Engineer: How does a minibinder hold a surface that mixes aromatic and aliphatic side chains with amides and exposed backbone? That is the problem on this YqaJ viral recombinase domain-containing protein.

The target: MTSTLPQRSPAWHAARRGKLTASNIGAALGLCPWTSRQQAFERALGKESFVGNEATRWGTENEPNGILAYTAHTGNYVQSTGLHVHPNISWLAGSPDGLVGDVGLIEVKCPYWRKKDGTRVHREVPAHYYMQVNLCLAITAREWCDFISWTPEGYAVYRIHTDVALHDAMLPHYSNFFAAMQRGAAKAPPLTKDELESIRSNVVSSMAKCVDYSFWKNTDPEAPPPSPTTSDDAGNDSLKRKWEFSSDD

The starting binder: MTPKETLAIANIFMEIYHALQQELKANPEYAKEIKAALRIVREILKILAPMLIKRIIEQIERGEGDDDN

Analyst: Structures and outcomes here are computed predictions, not measurements. Two binder helices cover a target helix around Leu68 and Ala72. The first also reaches target Tyr77, and the second reaches target Trp113 and Pro152.

Engineer: Every substitution is in the binder, and the baseline is the best design so far. Would I regret ordering tryptophan in place of Leu52 with histidine in place of Ile56?

Analyst: Probably; predicted binding gets far worse. On helix two, Leu52 rests against target Asn65, which Ile56 grazes. The variant has no reliable placement, so contacts cannot identify the cause.

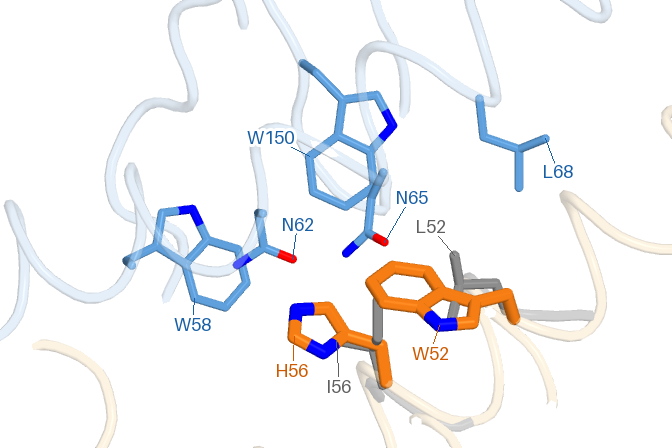
Trp52 and His56 are overlaid on the earlier pose near target Asn65 and Trp150, with old side chains gray, new ones orange and target residues blue. Dashes in these pictures mark polar contacts in a single prediction; some don't hold up in repeat predictions, and the text doesn't count them.

Engineer: Does leucine in place of Tyr17, with histidine in place of Arg42, give the target a stronger partner?

Analyst: Yes, a far stronger predicted partner, and the new baseline. On helix one, position 17 trades a hydrogen bond to target Gly75's backbone for packing against target Tyr77. On helix two, His42 bonds to the target backbone at Ala72 and Gly75, where arginine bonds at Ala72 and His73. Shorter side chains may fit this helix end better, though neither is tested alone.

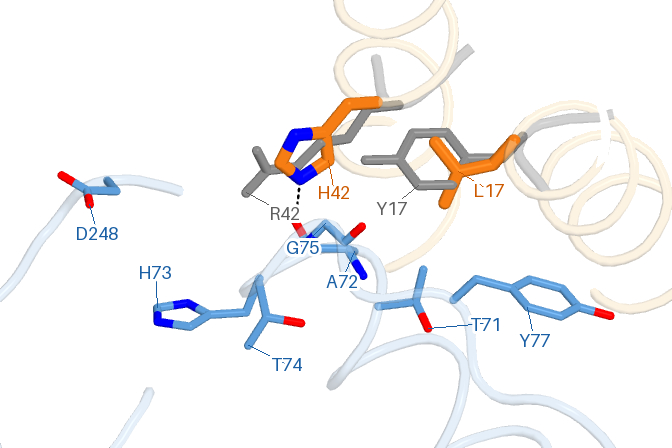
Leu17 and His42 are shown with target Ala72, Gly75 and Tyr77.

Engineer: Is proline in place of Glu15, with valine in place of Ile60, favourable?

Analyst: No, it is predicted to be very unfavourable. Val60 keeps its contacts with target Trp58 and Trp113, but Pro15 loses glutamate's hydrogen bond and packing with target Tyr77. Proline may also distort helix one.

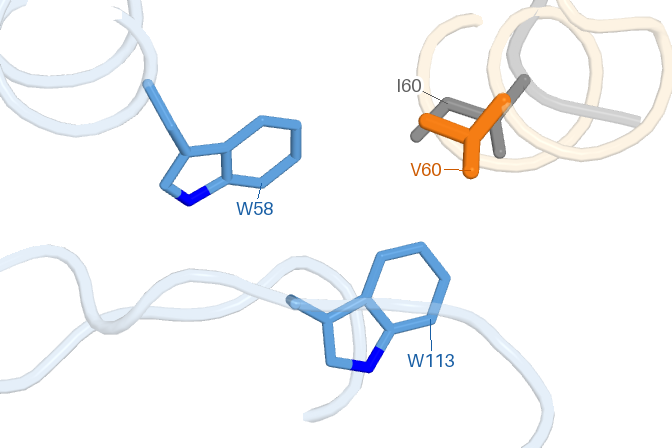
Val60 is shown with target Trp58 and Trp113.

Engineer: Against the baseline, does phenylalanine in place of Gln21, with aspartate in place of Glu64, improve binding?

Analyst: No, modelled binding declines sharply, with no dependable pose. Gln21, on helix one, bonds to target Gly75's backbone, while Glu64, in a loop, only brushes target Arg114. Phenylalanine's ring cannot make that bond, which may contribute.

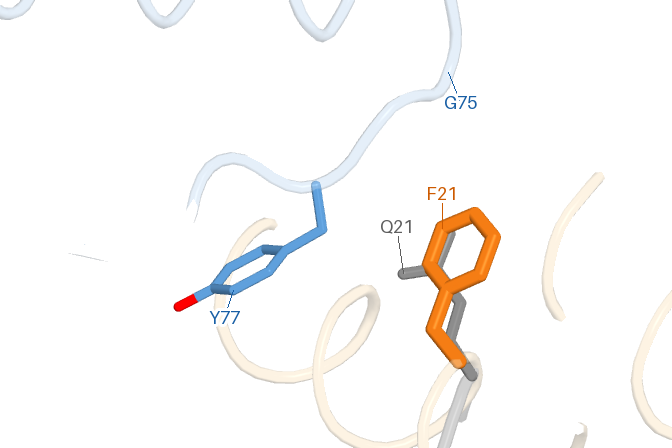
Phe21 is shown with target Gly75 and Tyr77.

Engineer: With phenylalanine in place of Lys46 and methionine in place of Leu48, would the binder lose grip?

Analyst: Yes, its predicted grip loosens greatly. On helix two, position 46 goes from skimming target Ala72 to packing against it, and position 48 loses a faint contact with target Leu68. These contacts don't explain the drop.

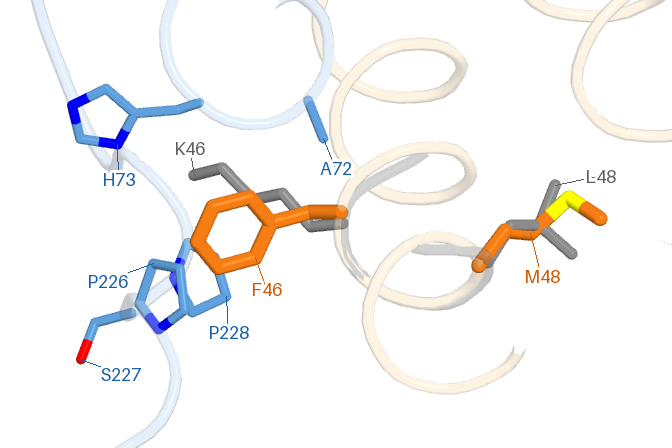
Phe46 and Met48 are shown with target Ala72 and His73, with the old binder overlaid.

Engineer: Does valine in place of Leu17 weaken the interaction?

Analyst: Yes, it greatly weakens the modelled interaction. Valine still meets target Tyr77, but binder Glu15 loses its hold on that ring, and binder Gln21 loses its backbone partner. The shorter, beta-branched side chain may seat helix one differently.

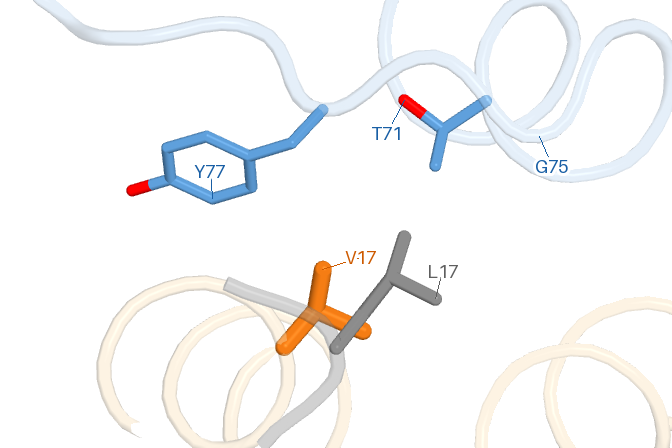
Val17 is shown with target Thr71, Gly75 and Tyr77.

Engineer: Would I regret serine in place of Ala10 with phenylalanine in place of Leu48?

Analyst: Probably; expected binding is much worse. Position 10, on helix one, exchanges packing against target Leu68 for a hydrogen bond to target Asn65, while Phe48 finds no lasting contact. The bond may not repay the lost nonpolar contact, but either substitution could be responsible.

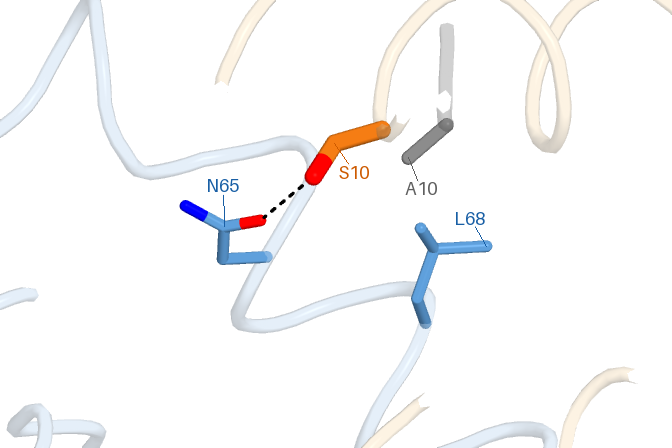
Ser10 is shown with target Asn65 and Leu68, with the old binder overlaid.

Engineer: Does alanine in place of Glu64 make a stronger partner?

Analyst: No, a roughly equivalent one in the prediction, so the baseline stays. Only a glancing contact with target Arg114 disappears, suggesting that this loop charge contributes little.

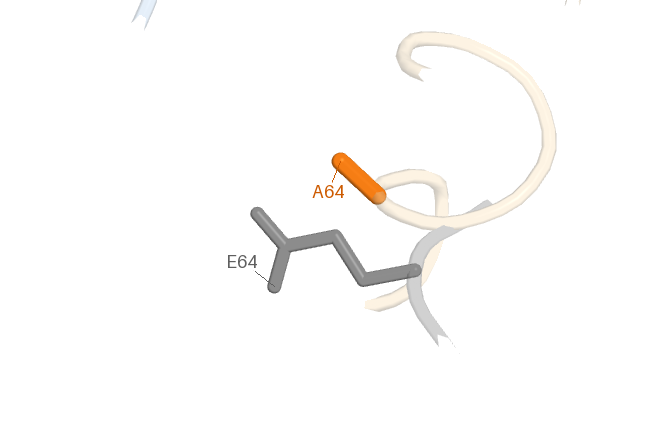
Ala64 is shown with the old binder overlaid and no target residue close enough to draw.

Engineer: Is leucine in place of His42, with glycine in place of Ile57, a favourable change?

Analyst: No, it is computed to be highly unfavourable, and no trustworthy pose emerges. Leucine cannot reproduce histidine's bonds to the target backbone. Glycine removes the side chain lying against target Pro152 and may destabilize helix two. Either could matter.

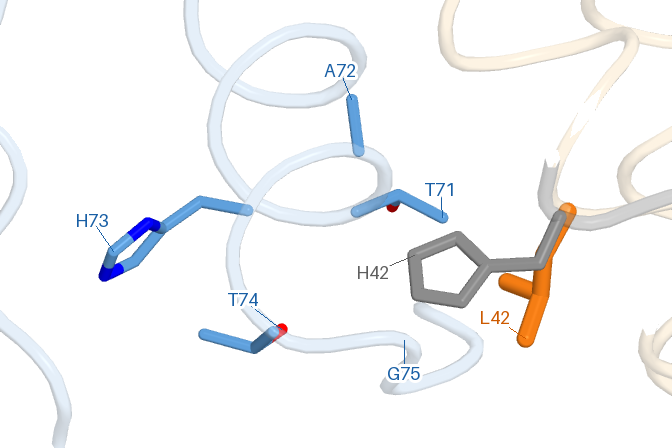
Leu42 is shown with target Ala72, His73 and Gly75.

Engineer: Does threonine in place of Ile56 improve on the baseline?

Analyst: No, predicted binding declines. In this baseline, Ile56 nestles against target Asn65 and Trp150, whereas threonine only grazes target Asn62 and Asn65. It is probably too small to fill that space.

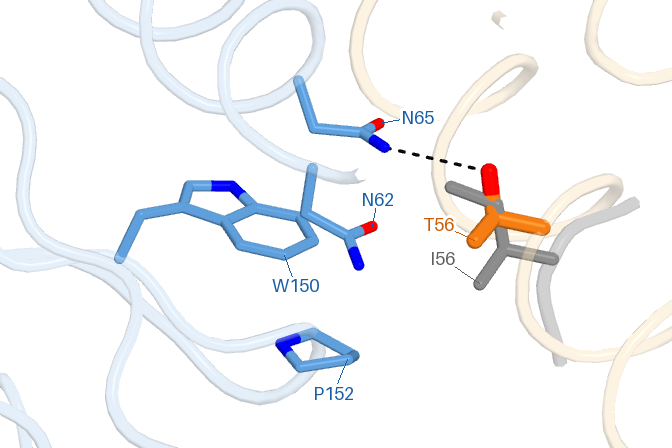
Thr56 is shown with target Asn62, Asn65 and Trp150.

Engineer: Would methionine in place of Gln21 cost the binder grip?

Analyst: Yes, the modelled grip is far looser. The hydrogen bond to target Gly75 gives way to marginal contacts, and binder Glu15 stops packing against target Tyr77. Methionine has similar reach but no side-chain donor, which seems to matter in this pose.

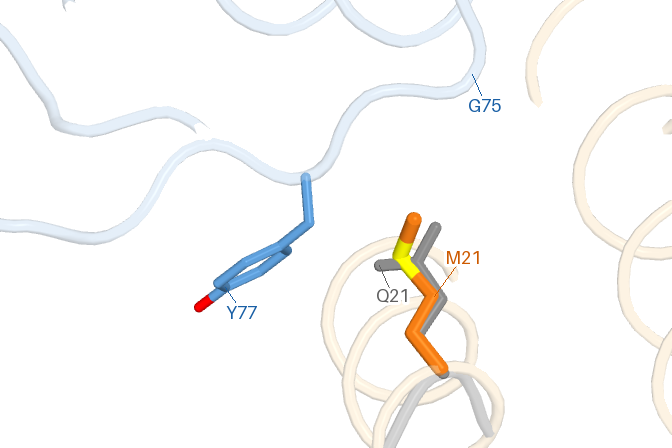
Met21 is shown with target Gly75 and Tyr77.

Engineer: Does tyrosine in place of both Leu7 and Leu45 weaken the interaction?

Analyst: Yes, the predicted interaction is much weaker. On helix one, Tyr7 keeps target Pro64, adds target Leu68 and bonds to target Asn65. On helix two, Tyr45 spreads from target Ala72 to target Leu68 and Thr71. But the binder shifts, and its Met14 and Glu15 lose target Leu68 and Tyr77, respectively. The larger rings may gain contacts at their neighbours' expense.

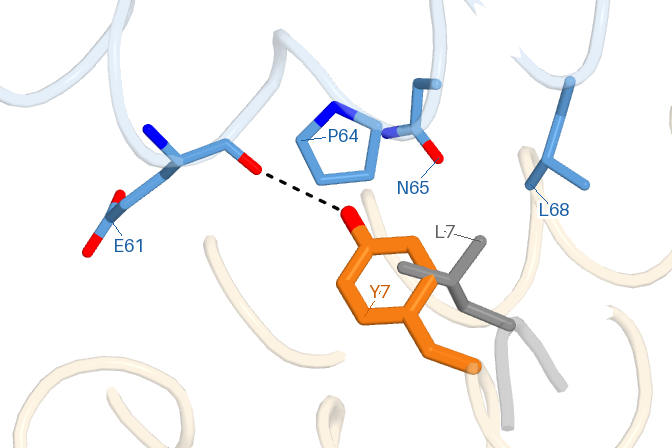
Tyr7 is shown with target Pro64, Asn65 and Leu68.

Engineer: Would I regret valine in place of Ala10 with asparagine in place of His42?

Analyst: Probably; computed binding is far worse, and the placement is uncertain. Valine may crowd target Leu68, where alanine fits, and asparagine may miss histidine's backbone partners. This round cannot separate those possibilities.

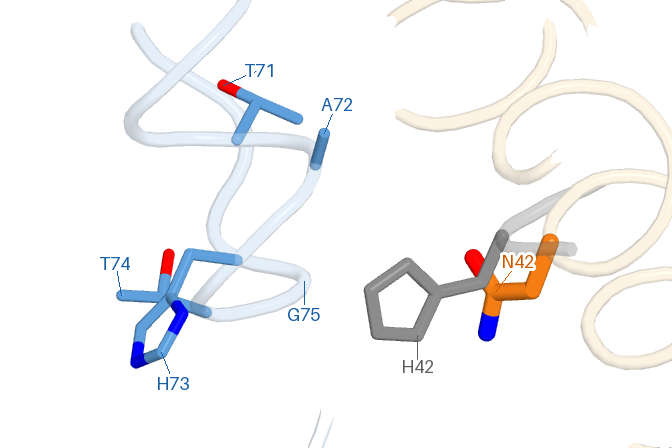
Asn42 is overlaid on the earlier pose near target Ala72 and Gly75.

Engineer: Does methionine in place of Gln21, now with histidine in place of Ile56, make a stronger partner?

Analyst: No, the prediction is about level, and the baseline stays. In a shifted pose, His56 gives up target Trp150 but bonds to target Asn65. Met21 leaves target Gly75 for target Tyr77, which binder Glu15 releases. Since Met21 alone fares far worse, histidine appears to compensate, perhaps by reseating the binder.

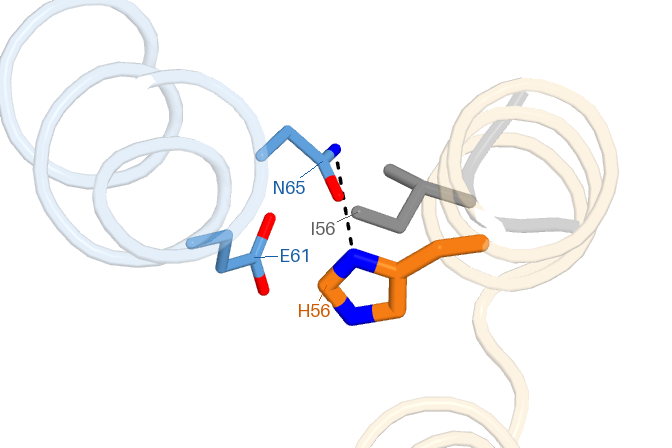
His56 is shown with target Glu61 and Asn65, with the old binder overlaid.

Engineer: Is serine in place of Ile53 favourable?

Analyst: Yes, it is predicted to be favourable, and it joins the baseline. This helix-two position keeps target Pro152 and loses target Thr219, while binder Ile57 gains packing against target Trp113. A smaller side chain may let the helix settle closer.

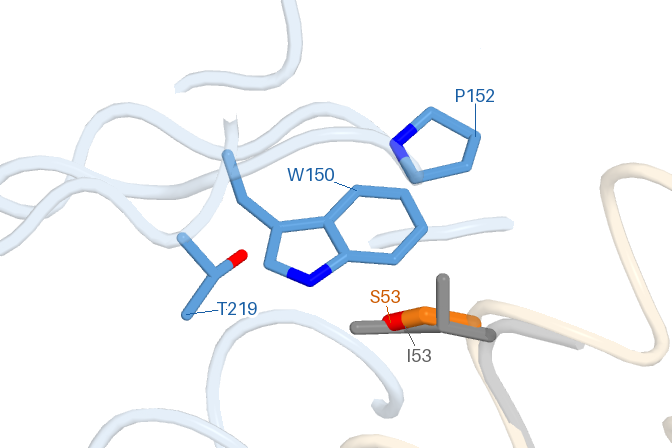
Ser53 is shown with target Trp150, Pro152 and Thr219.

Engineer: Which design is best overall?

Analyst: The one carrying Leu17, His42 and Ser53, predicted to bind far better than the start, with a confidently modelled interface: MTPKETLAIANIFMEILHALQQELKANPEYAKEIKAALRIVHEILKILAPMLSKRIIEQIERGEGDDDN

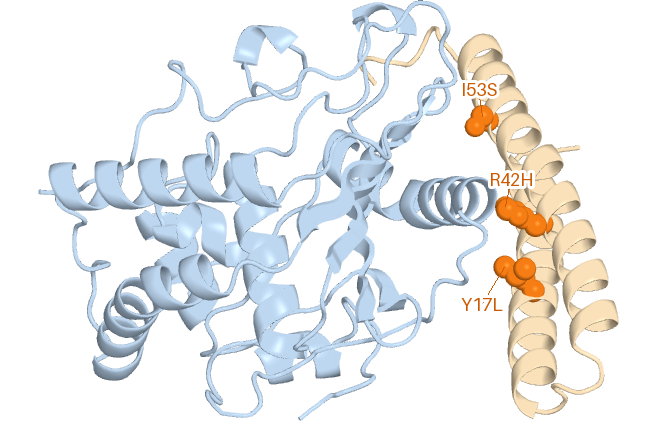
The final complex shows the target in pale blue and the binder in pale orange, with changed side chains as orange spheres.

Engineer: What does this target want from a binder?

Analyst: The predictions favour hydrogen bonds to the target backbone at Ala72 and Gly75, supplied by binder His42. Around target Tyr77, they favour binder Glu15's hydrogen bond, with packing from binder Leu17 and His18. Binder Gln21 beats methionine as a single change, though its backbone bond is not evident in the final complex.

Elsewhere they favour nonpolar coverage: binder Ala10, Met14, Ala49 and Leu52 around target Leu68, and binder Ile56, Ile57 and Ile60 against the target's tryptophans, with a small serine at binder position 53. Binder position 64 tolerates alanine.

They discourage shortening binder Leu17 to valine or Ile56 to threonine. Paired substitutions also suggest avoiding proline or glycine within the helices, replacing binder His42, or adding bulky aromatics along the interface, even when these bring new contacts.